# Editing a minibinder against CMP deaminase

Target, CMP deaminase: MSITKEKALKFLKEADFKAKLFSKDNKRKVGAIILEKDSLIQLSCGYNGLPRKLKETKKRWSKKNKDLYVIHAETNAIIQASRTNSNINNSIMVCNRFPCHNCCLNIIQAGIKLLITVEPEWNSLSKKWKKSFYASKEMLDELKIDIIFFKESELI

Starting binder: QELNAIFKKGMTLEEMVDEFLESDDYYNIPPVSLDELDELSPEEREIFDEIDARGVFEDDREIIVLARKIAKNR

Predicted structure:
Amino acid sequence: MSITKEKALKFLKEADFKAKLFSKDNKRKVGAIILEKDSLIQLSCGYNGLPRKLKETKKRWSKKNKDLYVIHAETNAIIQASRTNSNINNSIMVCNRFPCHNCCLNIIQAGIKLLITVEPEWNSLSKKWKKSFYASKEMLDELKIDIIFFKESELI
Amino acid sequence: QELNAIFKKGMTLEEMVDEFLESDDYYNIPPVSLDELDELSPEEREIFDEIDARGVFEDDREIIVLARKIAKNR
């Protein structure tokens, strides 16, 4: 069964809404949902944040330190599936932000075969992020992992 | 002349970047077109390149805003 673009947008809005409700990141609220490929039942979800029970401090959330303590939504969703014994091989990931190279590596190794996400504004990416996001795109294309892109304006 | 509310005299570039990242301006970036990159003065562009090399900002438009503020503060 293939997912329609209209239904894909609905799940992308759901991931975005979860991010907006639960993420404590004041700059980028990211949410991810993992769907079973045929039934579209939700197998897992996650949003960007600190590991469970880790003390929430302003220092850990600061831009300077955030990379040390914060788990990305994509990775959180993948790890949550492990905690619930959910099989996400050949599944669909829906995420309101295009994955960086590290999350892309995790997506690949988890066996995800379709990514539904927001297309980055490629031309405006800074040097470091352009390198990271192009690496992700290159890997996804090489491995024939399908991508359904939406514009951020479609999530209003 | 008029100092930016978040920058103090004598701050290093790293300190100004850190202060901007904690400011309301970072969370409320004014509408800036990528085309404005071509409109940066030589001083603003030098600052832009130094900020970009640090790899802190995802979007060039954020760097344009900060580079202009830093140049004005100098």
């Amino acid at each position: 069964m293939s997912i329609t673009k209209e239904k894909a947008l609905k799940f992308l809005k759901e991931a975005d809404f979860k991010a907006k409700l639960f993420s404590k990141d004041n700059k980028r609220k990211v949410g991810a949902i993992i769907l079973e490929k045929d039934s579209l039942i939700q197998l897992s979800c996650g949003y960007n944040g600190l590991p469970r029970k880790l003390k929430e401090t302003k220092k850990r959330w600061s831009k300077k330190n955030k990379d040390l303590y914060v788990i990305h939504a994509e990775t959180n969703a993948i790890i949550q599936a492990s905690r619930t014994n959910s099989n996400i091989n050949n599944s669909i990931m829906v995420c309101n932000r295009f994955p960086c190279h590290n999350c892309c590596l995790n997506i690949i190794q988890a066996g995800i075969k379709l990514l539904i996400t927001v297309e980055p504004e490629w031309n405006s990416l800074s040097k470091k992020w352009k390198k990271s996001f192009y690496a992700s795109k290159e890997m996804l294309d090489e491995l024939k992992i399908d991508i359904i892109f939406f514009k951020e304006s479609e999530l209003i | 002349q008029e100092l930016n509310a978040i920058f103090k005299k004598g701050m290093t570039l790293e300190e100004m970047v850190d202060e901007f990242l904690e400011s309301d301006d970072y969370y409320n970036i004014p509408p800036v077109s990528l085309d404005e990159l071509d409109e940066l003065s030589p001083e603003e562009r030098e600052i832009f390149d130094e900020i970009d090399a640090r790899g802190v900002f995802e979007d060039d438009r954020e760097i344009i805003v900060l580079a202009r503020k830093i140049a004005k503060n100098r």

All structures and binding effects here are computed, not measured, and may be mistaken.

## p.Asp60Leu

Q: What happens when leucine replaces Asp60 in the binder's fourth helix?

A: The edit is predicted to be highly advantageous, and this design becomes the parent for further edits. Leu60 keeps the backbone hydrogen bond to target Ser124 and extends its packing to Leu125 and Ser126. A nonpolar side chain probably covers this patch better, outweighing the hydrogen bonds that binder Asp59 and Arg61 lose with target Ser124.

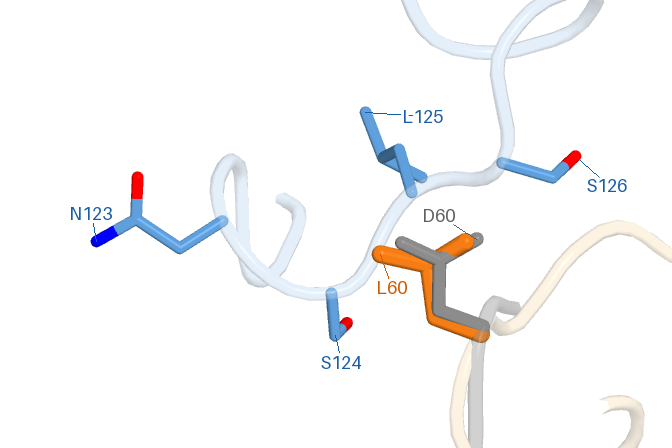
p.Asp60Leu beside target Ser124, Leu125 and Ser126, with the old side chain gray, the new orange and target residues blue. Throughout, dashed lines are the polar contacts of just the one model drawn; only those that persist from model to model count as bonds in the text.

## p.Glu22Ala

Q: Does trimming Glu22 in the binder's first helix to alanine matter?

A: It is predicted to be harmless but no improvement, so the parent stays. Glu22 only grazes target Ser62, and alanine makes no lasting contact, so there seems little to lose.

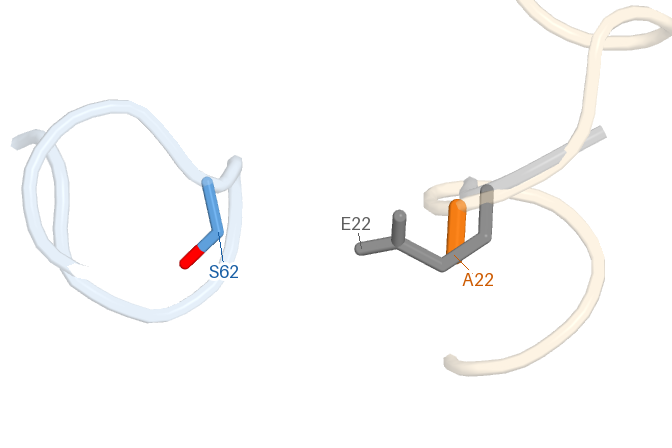
p.Glu22Ala near target Ser62.

## p.Phe57Ile, p.Leu60Phe and p.Glu62Arg

Q: What about isoleucine at binder loop position 57, with phenylalanine at 60 and arginine at 62 in helix 4?

A: The design scores below the parent and is dropped. Ile57 retains the backbone hydrogen bond to target Ser126, but Phe60 misses target Leu125, and the charge reversal at 62 removes a salt bridge to target Lys27. Binder Arg61 also loses its bridge to target Glu121. No single edit can be blamed.

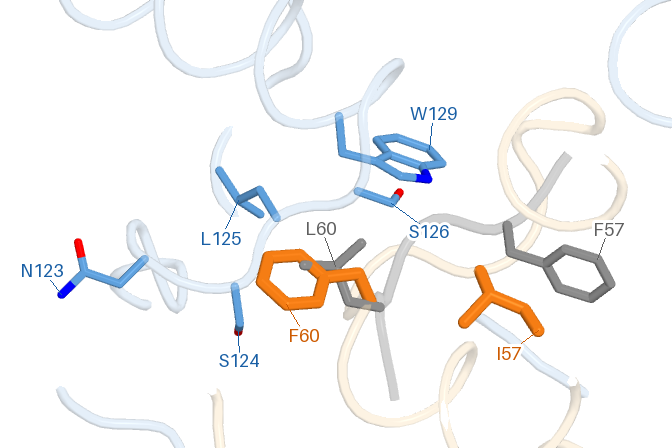
p.Leu60Phe and p.Phe57Ile with target Ser124, Leu125, Ser126 and Trp129.

## p.Leu21Val, p.Glu22Asp and p.Glu58Asp

Q: Suppose binder Leu21 and Glu22 in helix 1 and loop residue Glu58 each shrink by a carbon. What follows?

A: A weaker binder is expected, and the parent stands. Val21 still meets target Lys63, while Asp22 has no stable contact. Asp58 keeps the salt bridge to target Arg28 but stops packing against it, trades a bridge to Arg97 for one to Lys63, and adds a hydrogen bond to Trp129. Glutamate's reach may matter, though it is not tested alone.

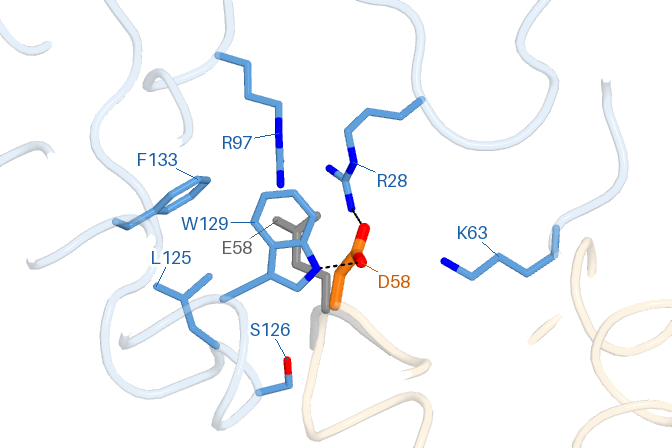
p.Glu58Asp among target Arg28, Lys63, Arg97 and Trp129.

## p.Tyr27Ala, p.Leu34Met and p.Asp52Gly

Q: How does the binder fare with alanine at loop position 27, methionine at 34 in helix 2 and glycine at 52 in helix 3?

A: The combination is predicted to be very damaging and is discarded. Ala27 only skims target Asn26 and Lys27, where tyrosine rests in the parent. Met34 keeps target Ser124 but loses Asn123, and Gly52 gives up the hydrogen bond to target Lys127. New contacts from binder Glu22 and Asp59 apparently cannot compensate.

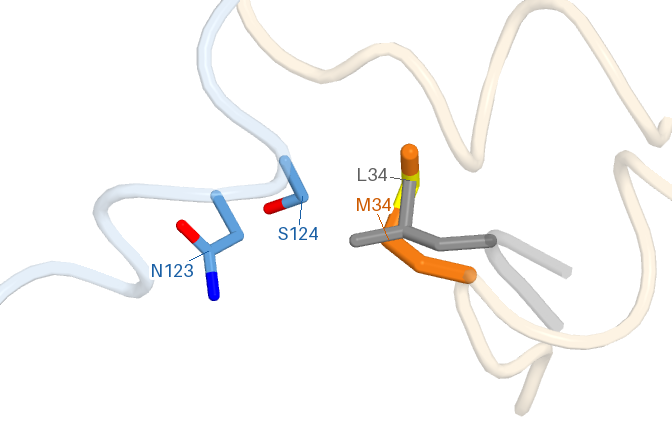
p.Leu34Met beside target Asn123 and Ser124.

## p.Glu22Asp, p.Phe57Arg and p.Arg61Glu

Q: What if aspartate at binder position 22 accompanies a positive charge at loop position 57 and a charge reversal at 61 in helix 4?

A: This design scores far below the parent, which stays. It cannot be placed reliably on the target, so its contacts are unknown. The parent's Arg61 pairs with target Glu121, which glutamate could repel, but the other edits may contribute.

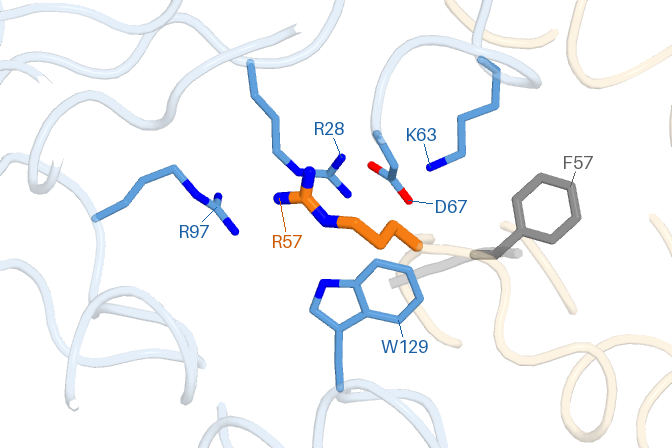
p.Phe57Arg laid onto the parent's pose, near target Arg28, Lys63, Asp67, Arg97 and Trp129.

## p.Asp52Ser

Q: How does serine compare with Asp52 in the binder's third helix?

A: It is predicted to be harmful and is not kept. Aspartate hydrogen-bonds to the backbone of target Lys127, whereas serine finds no steady partner, perhaps because it is shorter and uncharged. Binder Leu60 also slips off target Leu125.

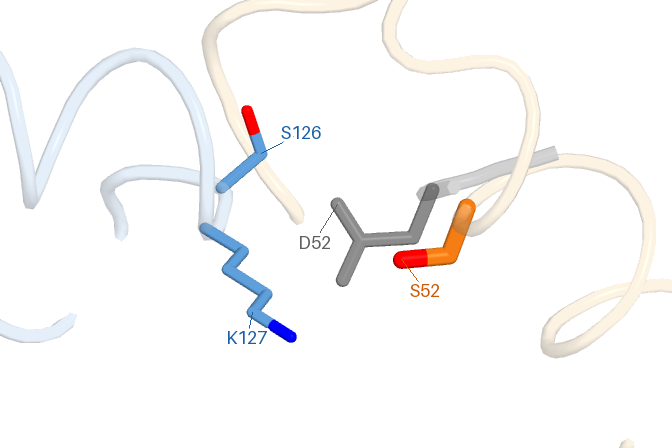
p.Asp52Ser near target Ser126 and Lys127.

## p.Arg61Tyr

Q: What does an aromatic ring do in place of the binder's Arg61 in helix 4?

A: The design is expected to bind more weakly, so arginine stays. Tyrosine loses the salt bridge to target Glu121 and makes no lasting contact instead. That pairing seems valuable, even though binder Asp59 now bridges to target Arg28.

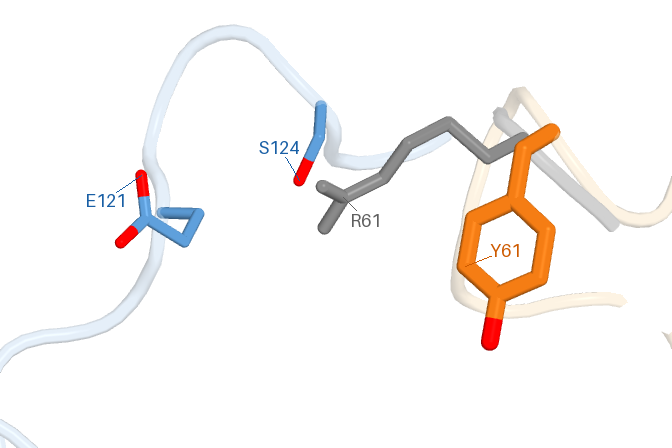
p.Arg61Tyr with target Glu121 and Ser124.

## p.Leu21Ile

Q: Does moving the side-chain branch at binder position 21 in helix 1 change anything?

A: The edit is predicted to be tolerated, without gain, and the parent remains. Both isomers lie against target Lys63, suggesting that this contact does not demand an exact shape.

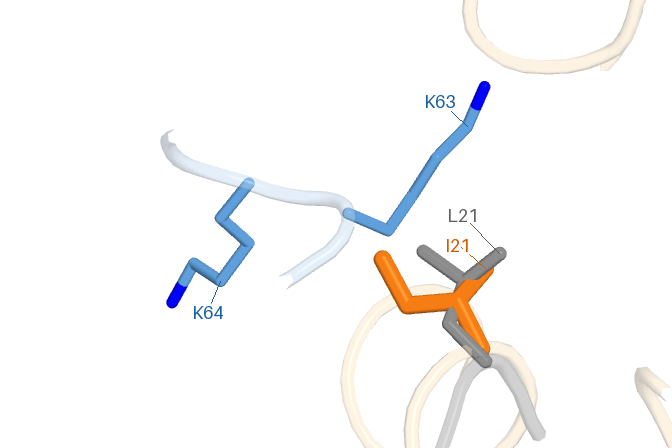
p.Leu21Ile beside target Lys63 and Lys64.

## p.Asp52Asn

Q: And if binder Asp52 in helix 3 becomes asparagine, similar in size but neutral?

A: The design scores below the parent and is set aside. Asn52 merely brushes target Ser126 and Lys127, without the hydrogen bond. Together with serine, this suggests that the target backbone prefers a carboxylate, a strong hydrogen-bond acceptor.

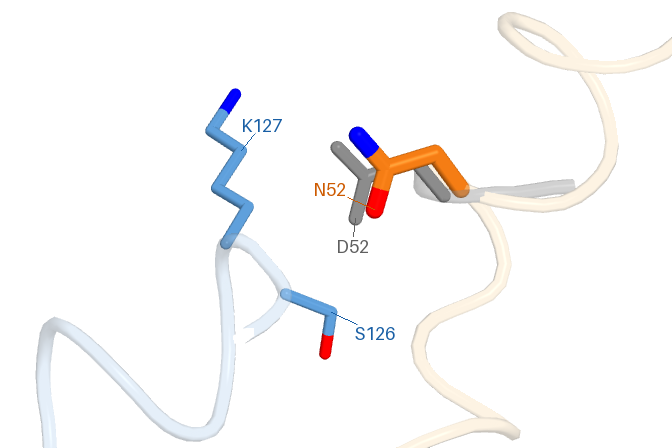
p.Asp52Asn near target Ser126 and Lys127.

## p.Asp52Pro, p.Val56Ile and p.Phe57Leu

Q: What comes of proline at binder position 52 in helix 3, plus isoleucine at 56 and leucine at 57 in the following loop?

A: A much weaker binder is expected, and none of the edits is kept. No trustworthy bound arrangement emerges. Proline cannot reproduce aspartate's bond to target Lys127 and may distort the helix. The loop edits might also disturb the parent's backbone bonds to target Lys63 and Ser126.

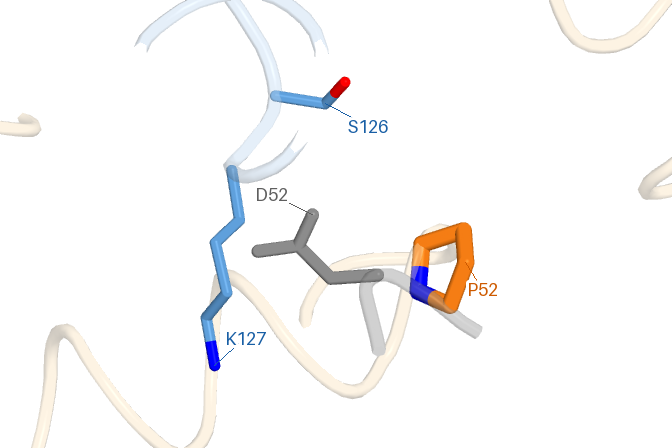
p.Asp52Pro laid onto the parent's pose, beside target Ser126 and Lys127.

## p.Tyr26Trp

Q: How does a larger ring fare at binder loop position 26?

A: It is predicted to be damaging, so tyrosine remains. Tryptophan still leans on target Lys27, but the backbone hydrogen bond to that residue disappears, as does binder Arg61's bridge to target Glu121. The extra bulk may shift how the binder sits.

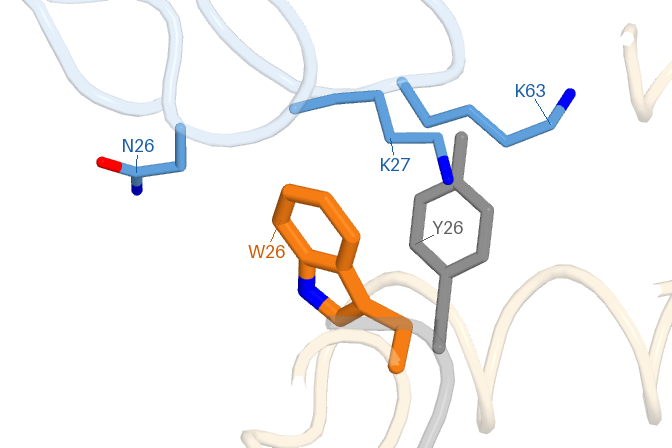
p.Tyr26Trp with target Asn26, Lys27 and Lys63.

## p.Gly55Phe

Q: What happens when the binder's loop residue Gly55 becomes phenylalanine?

A: The design scores far below the parent and is dropped. Glycine lightly touches target Lys128 and Trp129, and phenylalanine only Lys128, which hardly explains so large an effect. The loop may need glycine's small size or unusual backbone angles.

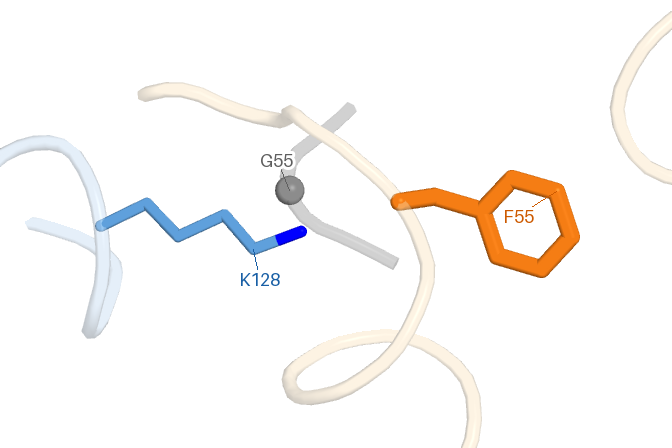
p.Gly55Phe near target Lys128.

## p.Ile29Leu, p.Ala53Asp and p.Val56Glu

Q: What about leucine at binder loop position 29, with acids at 53 in helix 3 and 56 in the next loop?

A: Together they are predicted to be helpful, and this design becomes the parent. Asp53 forms a salt bridge to target Lys127 that alanine cannot make. Glu56 keeps valine's backbone bond to target Lys63, while Leu29 loses a faint contact with target Lys27. The new bridge is a plausible cause, but no design isolates it.

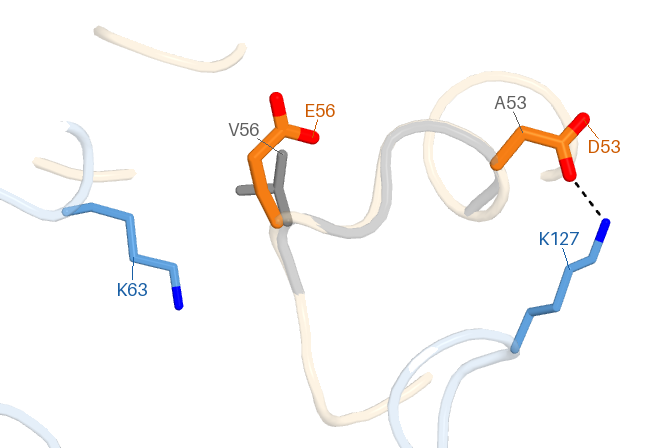
p.Val56Glu and p.Ala53Asp with target Lys63 and Lys127.

## p.Asp59Asn, p.Glu62Arg and p.Ile63Phe

Q: What if binder loop residue Asp59 turns neutral, while helix 4 takes arginine at 62 and phenylalanine at 63?

A: The set is predicted to be very harmful, and the parent stands. The modelled placement is too uncertain to read. Asn59 might ease repulsion from target Glu121, but Arg62 puts a positive charge where glutamate pairs with target Lys27. Phe63 adds bulk where isoleucine just reaches target Ser126.

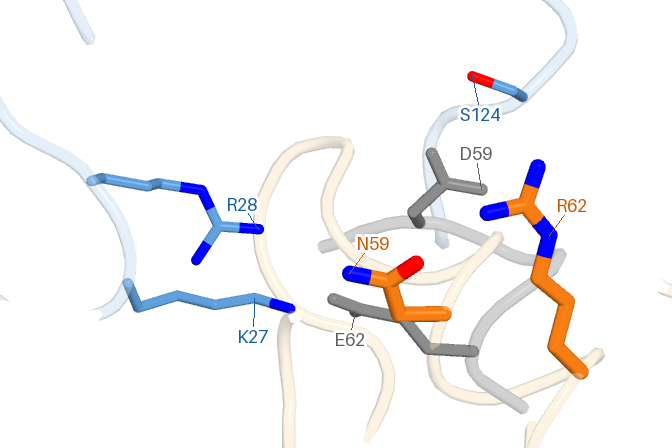
p.Glu62Arg and p.Asp59Asn laid onto the parent's pose, near target Lys27, Arg28 and Ser124.

## p.Leu21Met

Q: How does flexible methionine compare with the binder's Leu21 in helix 1?

A: It scores about level with the parent, so leucine is retained. Methionine rests against target Lys63 as leucine and isoleucine do, again suggesting a permissive contact.

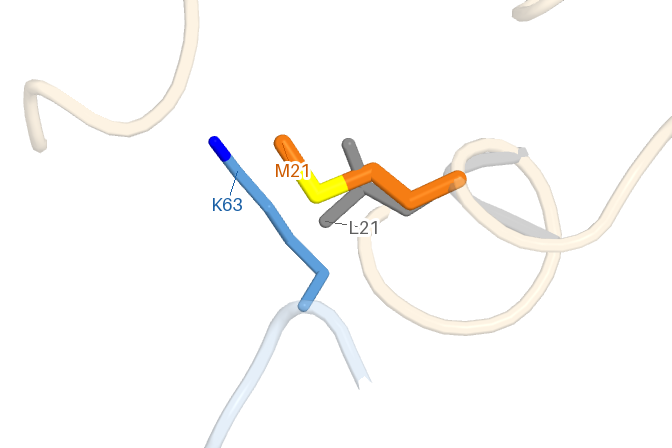
p.Leu21Met beside target Lys63.

## p.Tyr27Gln, p.Phe57Asn and p.Glu58Met

Q: What results when amides replace the binder's loop aromatics Tyr27 and Phe57, and methionine replaces Glu58?

A: The design is expected to be a far weaker binder and is discarded. With no dependable model of the complex, the cause is uncertain. Methionine cannot form Glu58's salt bridge to target Arg28, and glutamine may not match tyrosine's packing against target Asn26 and Lys27.

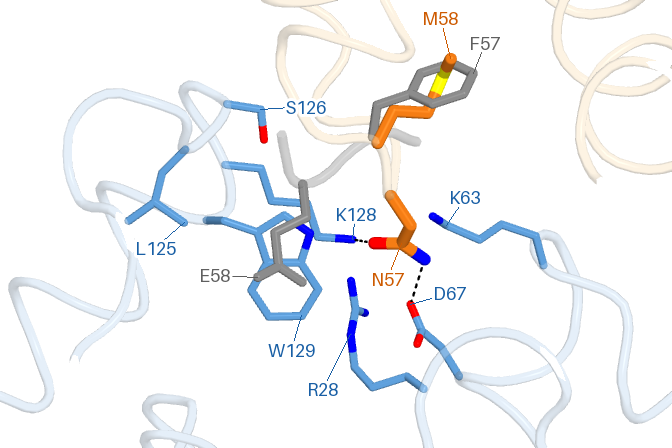
p.Glu58Met and p.Phe57Asn among target Arg28, Lys63, Ser126 and Trp129.

## The resulting design

The best design carries p.Ile29Leu, p.Ala53Asp, p.Val56Glu and p.Asp60Leu. It scores far above the start, and its interface is predicted with confidence.

Final sequence: QELNAIFKKGMTLEEMVDEFLESDDYYNLPPVSLDELDELSPEEREIFDEIDDRGEFEDLREIIVLARKIAKNR

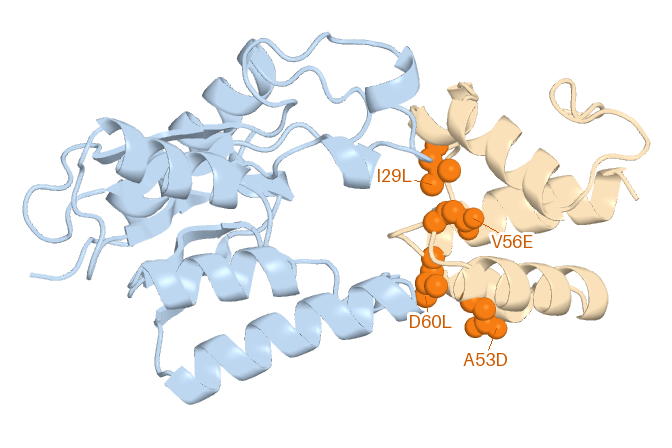
The final complex, with the target pale blue, the binder pale orange and side chains that differ from the start as orange spheres.

## What this target wants

The predictions favor leucine over aspartate at binder position 60, covering target Ser124 to Ser126. Around it they favor matched polar partners: binder Asp52 for the backbone of target Lys127, and binder Arg61 for target Glu121. Evidence from combined edits also supports acids at binder positions 53, 58 and 62, facing target Lys127, Arg28 and Lys27 respectively. Binder Tyr26 and Tyr27 supply aromatic packing around target Lys27, while position 21 accepts leucine, isoleucine or methionine.

In the binder, the predictions argue against neutralizing Asp52, putting large rings in place of Gly55 or Tyr26, and reversing the charges at 61 or 62. Phe57 is also worth keeping, since every design that replaces it scores lower, although it is never edited alone.